# Fitting an antibody to a gamma-butyrobetaine hydroxylase-like domain

The target is a gamma-butyrobetaine hydroxylase-like N-terminal domain-containing protein: MRIPTAIKLHKASKTLELEYGSDERHVLSAEFLRVHSPSAEVQGHGNPVLQTGKLNVGLEQIEPAGQYALKLTFSDGHDSGLFTWDYLERLALNRQALWEDYLEALKKAGKSRDPDESVVKLML

The starting binder is an antibody Fv: VH: QVQLQESGAGLVKPSETLSLTCGVAGGSVSIGFSSWIRQPPGKGLEWIGEILVAGITSYNPSLKSRVTISVDTSKSQFSLKLSSVTAADTAVYYCARTKVGEEPIFGFAYWGQGTLVTVSS VL: DIQMTQSPSILSASVGDRVTITCRASQSIGSNLAWYQQKPGKAPTLVIYDASKLQSGVPSRFSGTESGTEFTLTISSLQPDDFATYYCQQYFDNPLTFGQGTKLEIK

Co-folded model of the target and the binder:
């Protein structure tokens, strides 16, 4: 389990940048973090809830939770997930595979990253 | 082998700013939590705040409006500024750090020796 | 804020005694608890982290246990070097908080 040597919040690009020493850098989108939040809302008490419509979610604030985790506050008001250092490292190291799994889950469910898709259909 | 040493003025006038620096030897100041803790004479320990990396801080709410903690990686130092001090801010001030690396330890594995800061006219 | 309540405030014991110091958290903190030893005029030193893990260089007569929100530091056979004030501290949530301390005096 590693703690980042740098943590950078990029509000304009909606990304969290993690460095592990001088030559290992990971960039995680706010959407990626949001849909993999360790909160009970997302993890469903062992039955993960597929998060949809999160394309435009940004990352508003990062702060320590005690010393064991990073608390992320998202632009949709979600702040209940505490990202442990081990979990952040796991997300960073497996980012591509987890993202592909998420996109496949959306496809299989007939759902979208776009928050406006369902609203537009209802209005038609 | 990580060693911490506080430095700064031991006497500060009321309403002025208390300023301390912690030098870090034998480890990286850019990794893990760097913290300030104080202890009024004959009293218990009070956490002032900490910095994880530049721009990621957490402060005791009782002090938050008066506290700034910063890190200078080029000098291997982190610092405390406490503004608008009163006699109630008289205490021994400690810098402290978590252990980092392959087997990190949360809590404070490393402490400076402490420095007494007296607030007096 | 998470309050850490230590008992007793003062503990008198003899060399060779088994002593126990208790710390209670006002809410669940998991195992995010440390114990420190502080001798007069010196900085605190870490004894136990993660509620039960012994810091390197600390004698094996020190141990920590937890049950719910109650945490215990035990010294199985008190030695003269163990005279100190002991503090518990949680690092589960901010602000980080210490117990008020337990002064261990030799009888």
């Amino acid at each position: 389990m590693r703690i980042p040597t740098a943590i950078k919040l990029h509000k304009a690009s909606k990304t969290l940048e993690l460095e592990y020493g001088s030559d290992e850098r990971h960039v995680l989108s706010a959407e990626f973090l949001r849909v993999h939040s360790p909160s009970a809302e997302v993890q469903g008490h062992g039955n993960p809830v597929l998060q949809t419509g999160k394309l435009n979610v940004g990352l508003e604030q990062i702060e320590p939770a005690g010393q064991y985790a990073l608390k992320l506050t998202f632009s949709d008001g979600h702040d209940s997930g505490l990202f442990t250092w081990d979990y952040l490292e796991r997300l960073a190291l497996n980012r591509q595979a987890l993202w592909e799994d998420y996109l496949e889950a959306l496809k299989k469910a007939g759902k979208s990253r776009d928050p406006d898709e369902s609203v537009v259909k209802l209005m038609l | 082998q990580v060693q911490l040493q506080e430095s700064g003025a031991g006497l500060v006038k009321p309403s002025e700013t208390l300023s301390l620096t912690c030098g870090v030897a034998g480890g990286s100041v850019s990794i893990g939590f760097s913290s300030w803790i104080r202890q009024p004479p004959g009293k218990g320990l009070e956490w002032i705040g900490e910095i994880l990396v530049a721009g990621i801080t957490s402060y005791n709410p009782s002090l938050k409006s008066r506290v700034t903690i910063s890190v200078d990686t080029s000098k291997s130092q982190f610092s405390l500024k406490l503004s608008s001090v009163t006699a109630a801010d008289t205490a021994v001030y400690y810098c402290a750090r978590t252990k980092v690396g392959e087997e990190p330890i949360f809590g404070f594995a490393y402490w400076g020796q402490g420095t007494l800061v007296t607030v007096s006219s | 804020d998470i309050q850490m309540t230590q008992s007793p405030s003062i503990l008198s014991a003899s060399v060779g005694d088994r002593v126990t110091i208790t710390c209670r958290a006002s809410q669940s903190i998991g195992s995010n608890l440390a114990w420190y030893q502080q001798k007069p005029g010196k900085a605190p030193t870490l004894v136990i982290y993660d509620a039960s893990k012994l810091q390197s260089g600390v004698p094996s007569r020190f141990s920590g246990t937890e049950s719910g929100t109650e945490f215990t530091l035990t010294i199985s056979s008190l030695q003269p070097d163990d005279f100190a004030t002991y503090y518990c501290q949680q690092y589960f949530d901010n602000p980080l908080t210490f117990g008020q301390g337990t002064k261990l005096e030799i009888k």

The site includes the target's N-terminal stretch from M1 to I7, a strand and loop from I62 to Y68, and W85 on a helix. Target Q67 lies between the antibody chains, hydrogen-bonding to heavy E50 and the backbones of heavy G107 and light Y91.

Binder residues are labelled heavy or light and numbered sequentially along each chain. Each step is compared with the parent, the best design so far. All gains, losses and ties described here are computed rather than measured, as are the structures.

## The heavy chain's hydrophobic contacts

Problem: What does heavy I56L+F106L, in CDR-H2 and CDR-H3, do?

Solution: Predicted affinity increases, and this variant becomes the parent. Heavy L56 keeps the contacts with target I62 and P64 and adds I7. Heavy L106 stays against target M1 and Q67 but trades I3 and W85 for Y68. Nearby, heavy V53 gains target T5, while heavy S58 loses target P64. Leucine's shape may suit these surfaces better, though neither substitution can be credited alone.

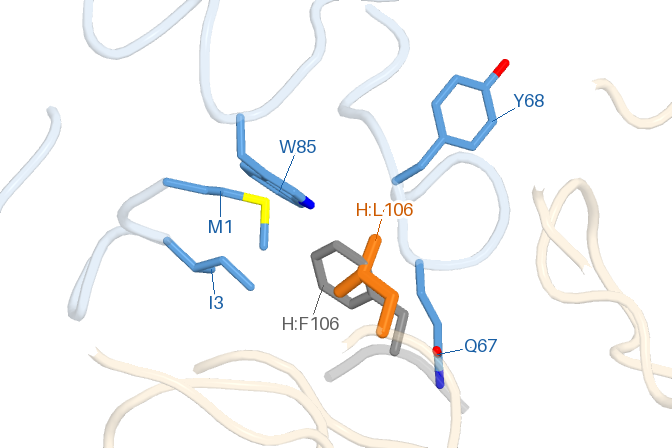
Heavy F106L is shown with the old side chain in gray, the new one in orange, and target M1, I3, Q67, Y68 and W85 in blue. Only one of the repeated predictions is pictured each time, with dashes for its possible hydrogen bonds; only those that persist from model to model count as bonds in the text.

## Around target Q67 and Y68

Problem: How does the design respond to heavy T98Y + light F92M, in CDR-H3 and CDR-L3?

Solution: Predicted affinity decreases sharply. In the parent, heavy T98 only grazes target Q67, while light F92 rests on target Y68 and shares a backbone hydrogen bond with target G66. The variant cannot be placed reliably, so crowding by tyrosine and loss of aromatic packing are only possibilities.

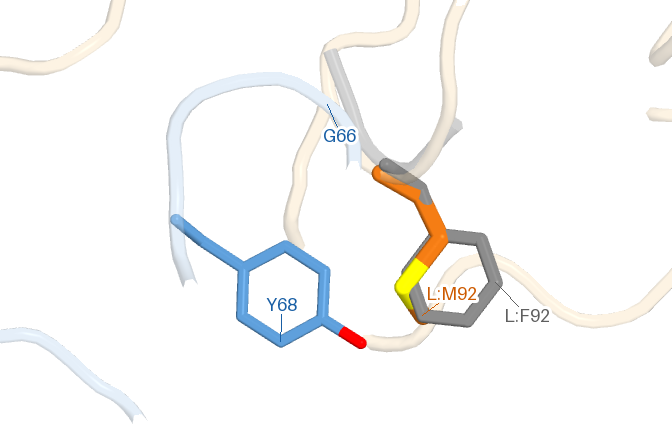
Light F92M is overlaid on the parent's pose beside target G66 and Y68.

Problem: What about heavy T98H + light F92L at the same positions?

Solution: Predicted binding is again greatly reduced, with no dependable model of the complex. Both pairs enlarge a small threonine and remove an aromatic ring, and either change could be responsible.

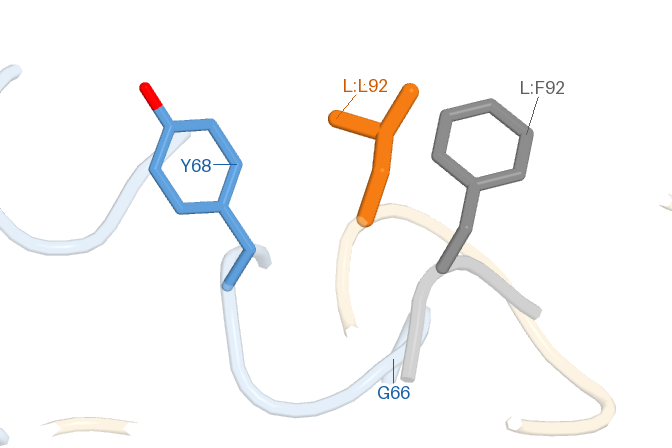
Light F92L appears with target G66 and Y68.

Problem: What follows from light N32M+F92D, in CDR-L1 and CDR-L3?

Solution: The pair is expected to reduce affinity. Light M32 touches target Y68 as asparagine does, but light D92 only skims target A65, G66 and Y68 and lacks the backbone hydrogen bond. Heavy V53 also loses target T5 and A6. A short, charged side chain probably replaces a ring poorly here, although methionine may share the blame.

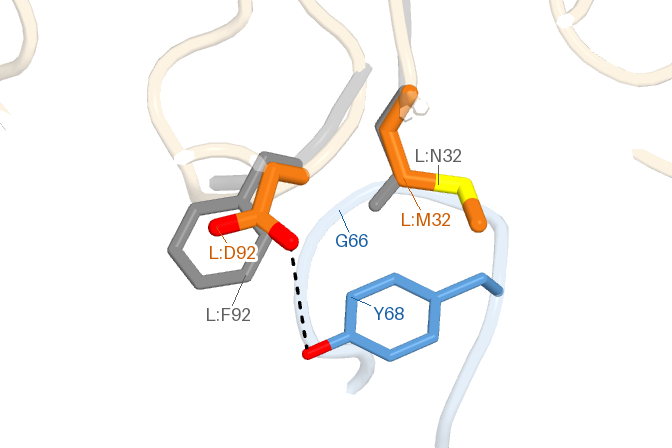
Light N32M+F92D is drawn beside target G66 and Y68.

Problem: How does heavy F33H + light N32Y, in the first CDR of each chain, fare?

Solution: Predicted affinity decreases steeply. The parent's heavy F33 lies against target P64, Q67 and W85, and light N32 against target Y68. The variant's placement is uncertain; histidine may be too polar for its patch, or tyrosine too bulky.

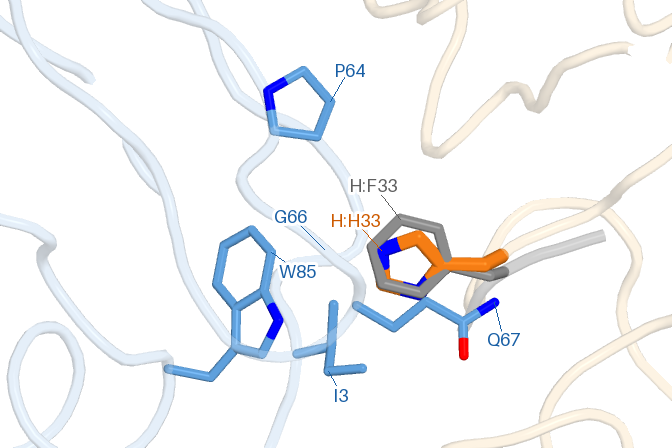
Heavy F33H is shown among target I3, P64, G66, Q67 and W85.

Problem: What happens with heavy G107L + light F92I, in CDR-H3 and CDR-L3?

Solution: Predicted binding is strongly reduced, and no trustworthy pose emerges. Both original residues make backbone hydrogen bonds, heavy G107 to target Q67 and light F92 to target G66. Adding a side chain to glycine may block that close approach, while isoleucine may cover target Y68 less well than a ring.

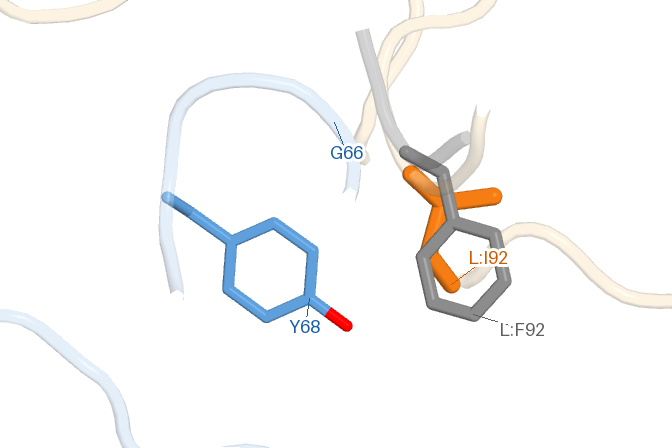
Light F92I sits beside target G66 and Y68.

Problem: And heavy F108I + light Y91R, in the same two loops?

Solution: This pair is expected to reduce affinity greatly. In the parent, heavy F108 hardly reaches target Q67, whereas light Y91 both presses against it and bonds to its backbone. Exchanging that tyrosine for a flexible, charged arginine is a plausible cause, but the substitutions are not separated and the new geometry is unclear.

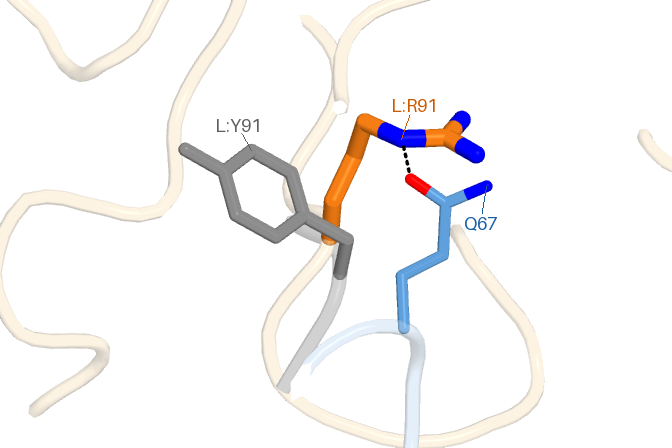
Light Y91R is drawn with target Q67.

Problem: What does light N32D do on its own?

Solution: Predicted affinity decreases sharply. Packing against target Y68 dwindles to a glancing touch, and heavy V53 loses target T5 and A6. Aspartate is about the size of asparagine, so the likely cost is its charge or its lack of a side-chain hydrogen-bond donor.

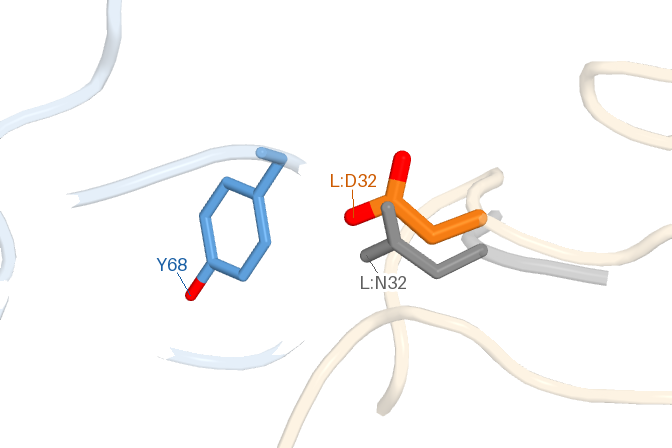
Light N32D appears next to target Y68.

## Target W85 and the N-terminal stretch

Problem: What is the effect of heavy F33L, in CDR-H1?

Solution: Predicted binding is greatly reduced, and the complex cannot be modelled with confidence. Leucine is still hydrophobic, which suggests that the surface formed by target P64, Q67 and W85 also needs a broad, flat ring.

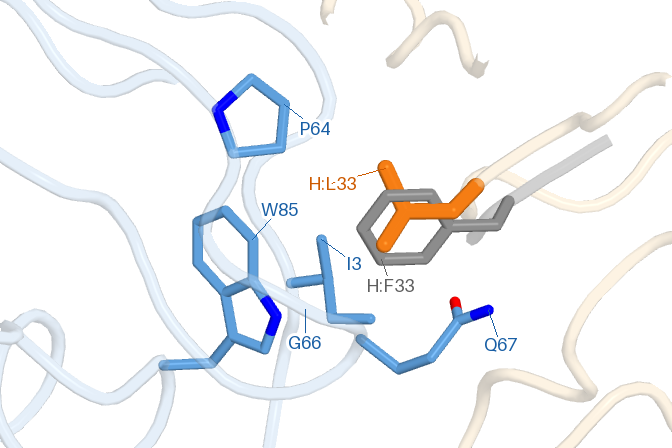
Heavy F33L is shown with target I3, P64, G66, Q67 and W85.

Problem: How does heavy F33Y+V53N, in CDR-H1 and CDR-H2, compare?

Solution: Predicted binding is essentially unchanged, so the parent stays. Heavy Y33 still lies against target Q67 and hydrogen-bonds to its backbone and to target W85, but gives up packing with P64 and W85. Heavy N53 keeps target T5 and exchanges A6 and I7 for a hydrogen bond to the P4 backbone. Light N94 gains a bond to the target G66 backbone. The new bonds may simply balance the lost packing.

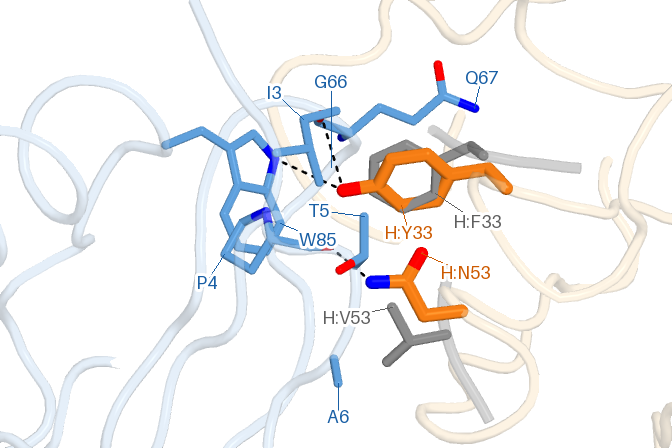
Heavy F33Y+V53N is drawn with target residues including P4, T5, Q67 and W85.

Problem: What comes of heavy V53I+G107P, in CDR-H2 and CDR-H3?

Solution: Predicted affinity decreases greatly, leaving no reliable pose. Isoleucine adds bulk where heavy V53 meets target T5, A6 and I7. Proline restricts the backbone and removes its NH, which could break the bond from heavy G107 to target Q67. Neither explanation is tested alone.

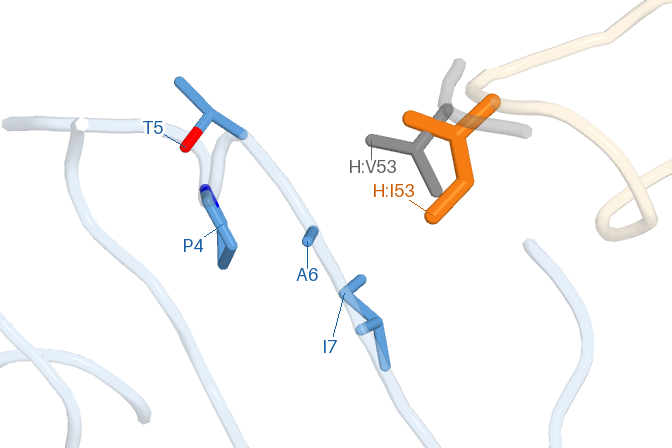
Heavy V53I appears beside target P4, T5, A6 and I7.

Problem: What does heavy V53N do by itself?

Solution: It is expected to enhance affinity, and this variant becomes the parent. Asparagine again gives up target A6 and I7, keeps T5 and bonds to the P4 backbone, while heavy L52 gains target P64. An amide seems to suit this accessible backbone better than valine does. By comparison, heavy F33Y appears to cancel that benefit in the earlier pair, despite its extra hydrogen bonds.

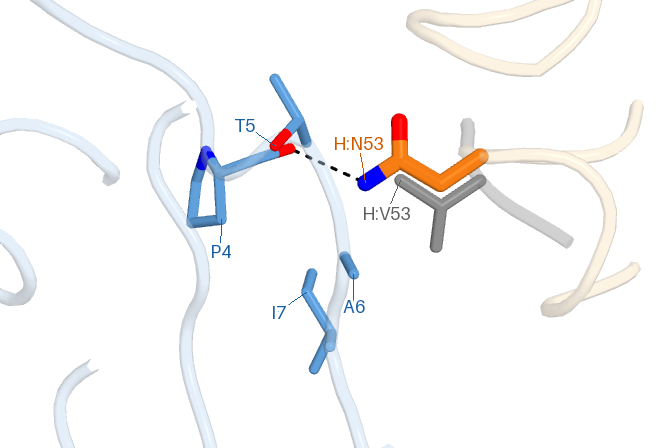
Heavy V53N is shown beside target P4, T5, A6 and I7.

## Beside target P64 and G66

Problem: How does heavy G55S + light N94H, in CDR-H2 and CDR-L3, fare?

Solution: Predicted binding is improved, and both substitutions join the parent. Light N94 bonds to the target P64 backbone; histidine instead bonds to the target G66 backbone and lies against both residues, while light L96 loses target G66. Heavy position 55 makes no lasting contact before or after. Histidine's mix of packing and hydrogen bonding is a plausible explanation, but serine could contribute through loop shape.

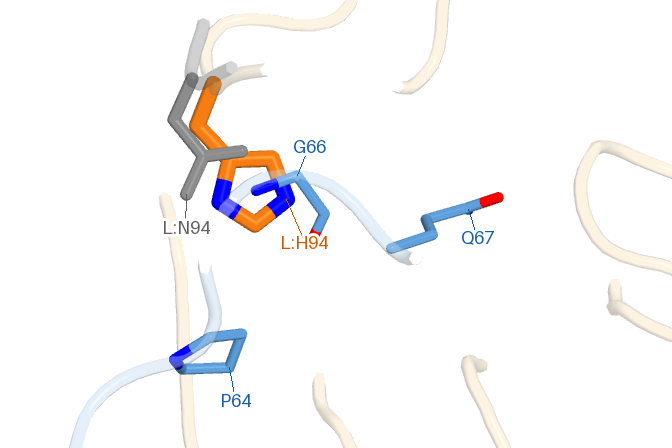
Light N94H is drawn with target P64, G66 and Q67.

Problem: What about the neighbouring substitution, light D93T?

Solution: Predicted binding is about unchanged, and the parent is kept. Both side chains merely brush target G66, so this position seems to contribute little.

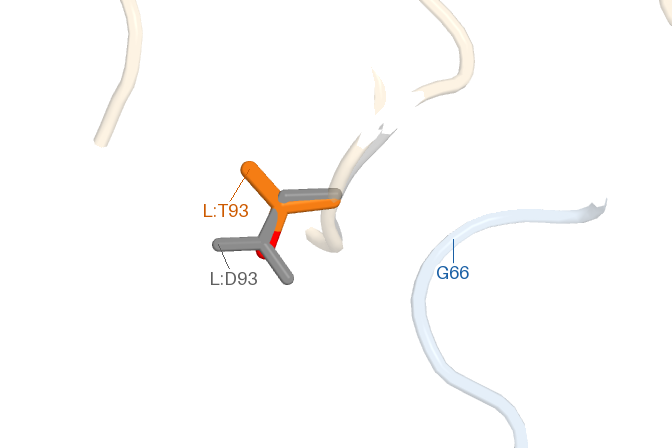
Light D93T appears near target G66.

## The whole interface

The best design carries heavy V53N+G55S+I56L+F106L and light N94H, and its predicted binding is greatly improved over the start: VH: QVQLQESGAGLVKPSETLSLTCGVAGGSVSIGFSSWIRQPPGKGLEWIGEILNASLTSYNPSLKSRVTISVDTSKSQFSLKLSSVTAADTAVYYCARTKVGEEPILGFAYWGQGTLVTVSS VL: DIQMTQSPSILSASVGDRVTITCRASQSIGSNLAWYQQKPGKAPTLVIYDASKLQSGVPSRFSGTESGTEFTLTISSLQPDDFATYYCQQYFDHPLTFGQGTKLEIK

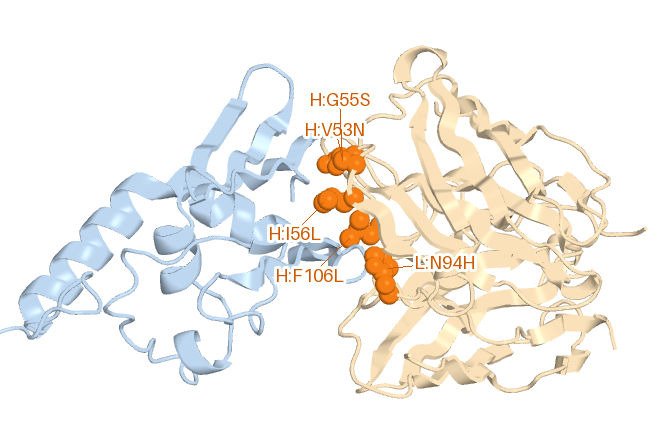
The final complex shows the target in pale blue and the binder in pale orange, with side chains that differ from the start as orange spheres.

The predictions favor a binder that surrounds target Q67, with hydrogen bonds from heavy E50 and the backbones of heavy G107 and light Y91. They favor phenylalanine at heavy 33, and neutral light N32 and aromatic light F92 against target Y68. Around this core, asparagine at heavy 53 suits the target backbone. Leucines at heavy 56 and 106 and histidine at light 94 are also favored, though only tested in pairs.

The clearest things to avoid are aspartate at light 32 and leucine at heavy 33. Paired substitutions also argue, less directly, against enlarging heavy T98, replacing heavy G107, or removing the rings of light Y91 and F92.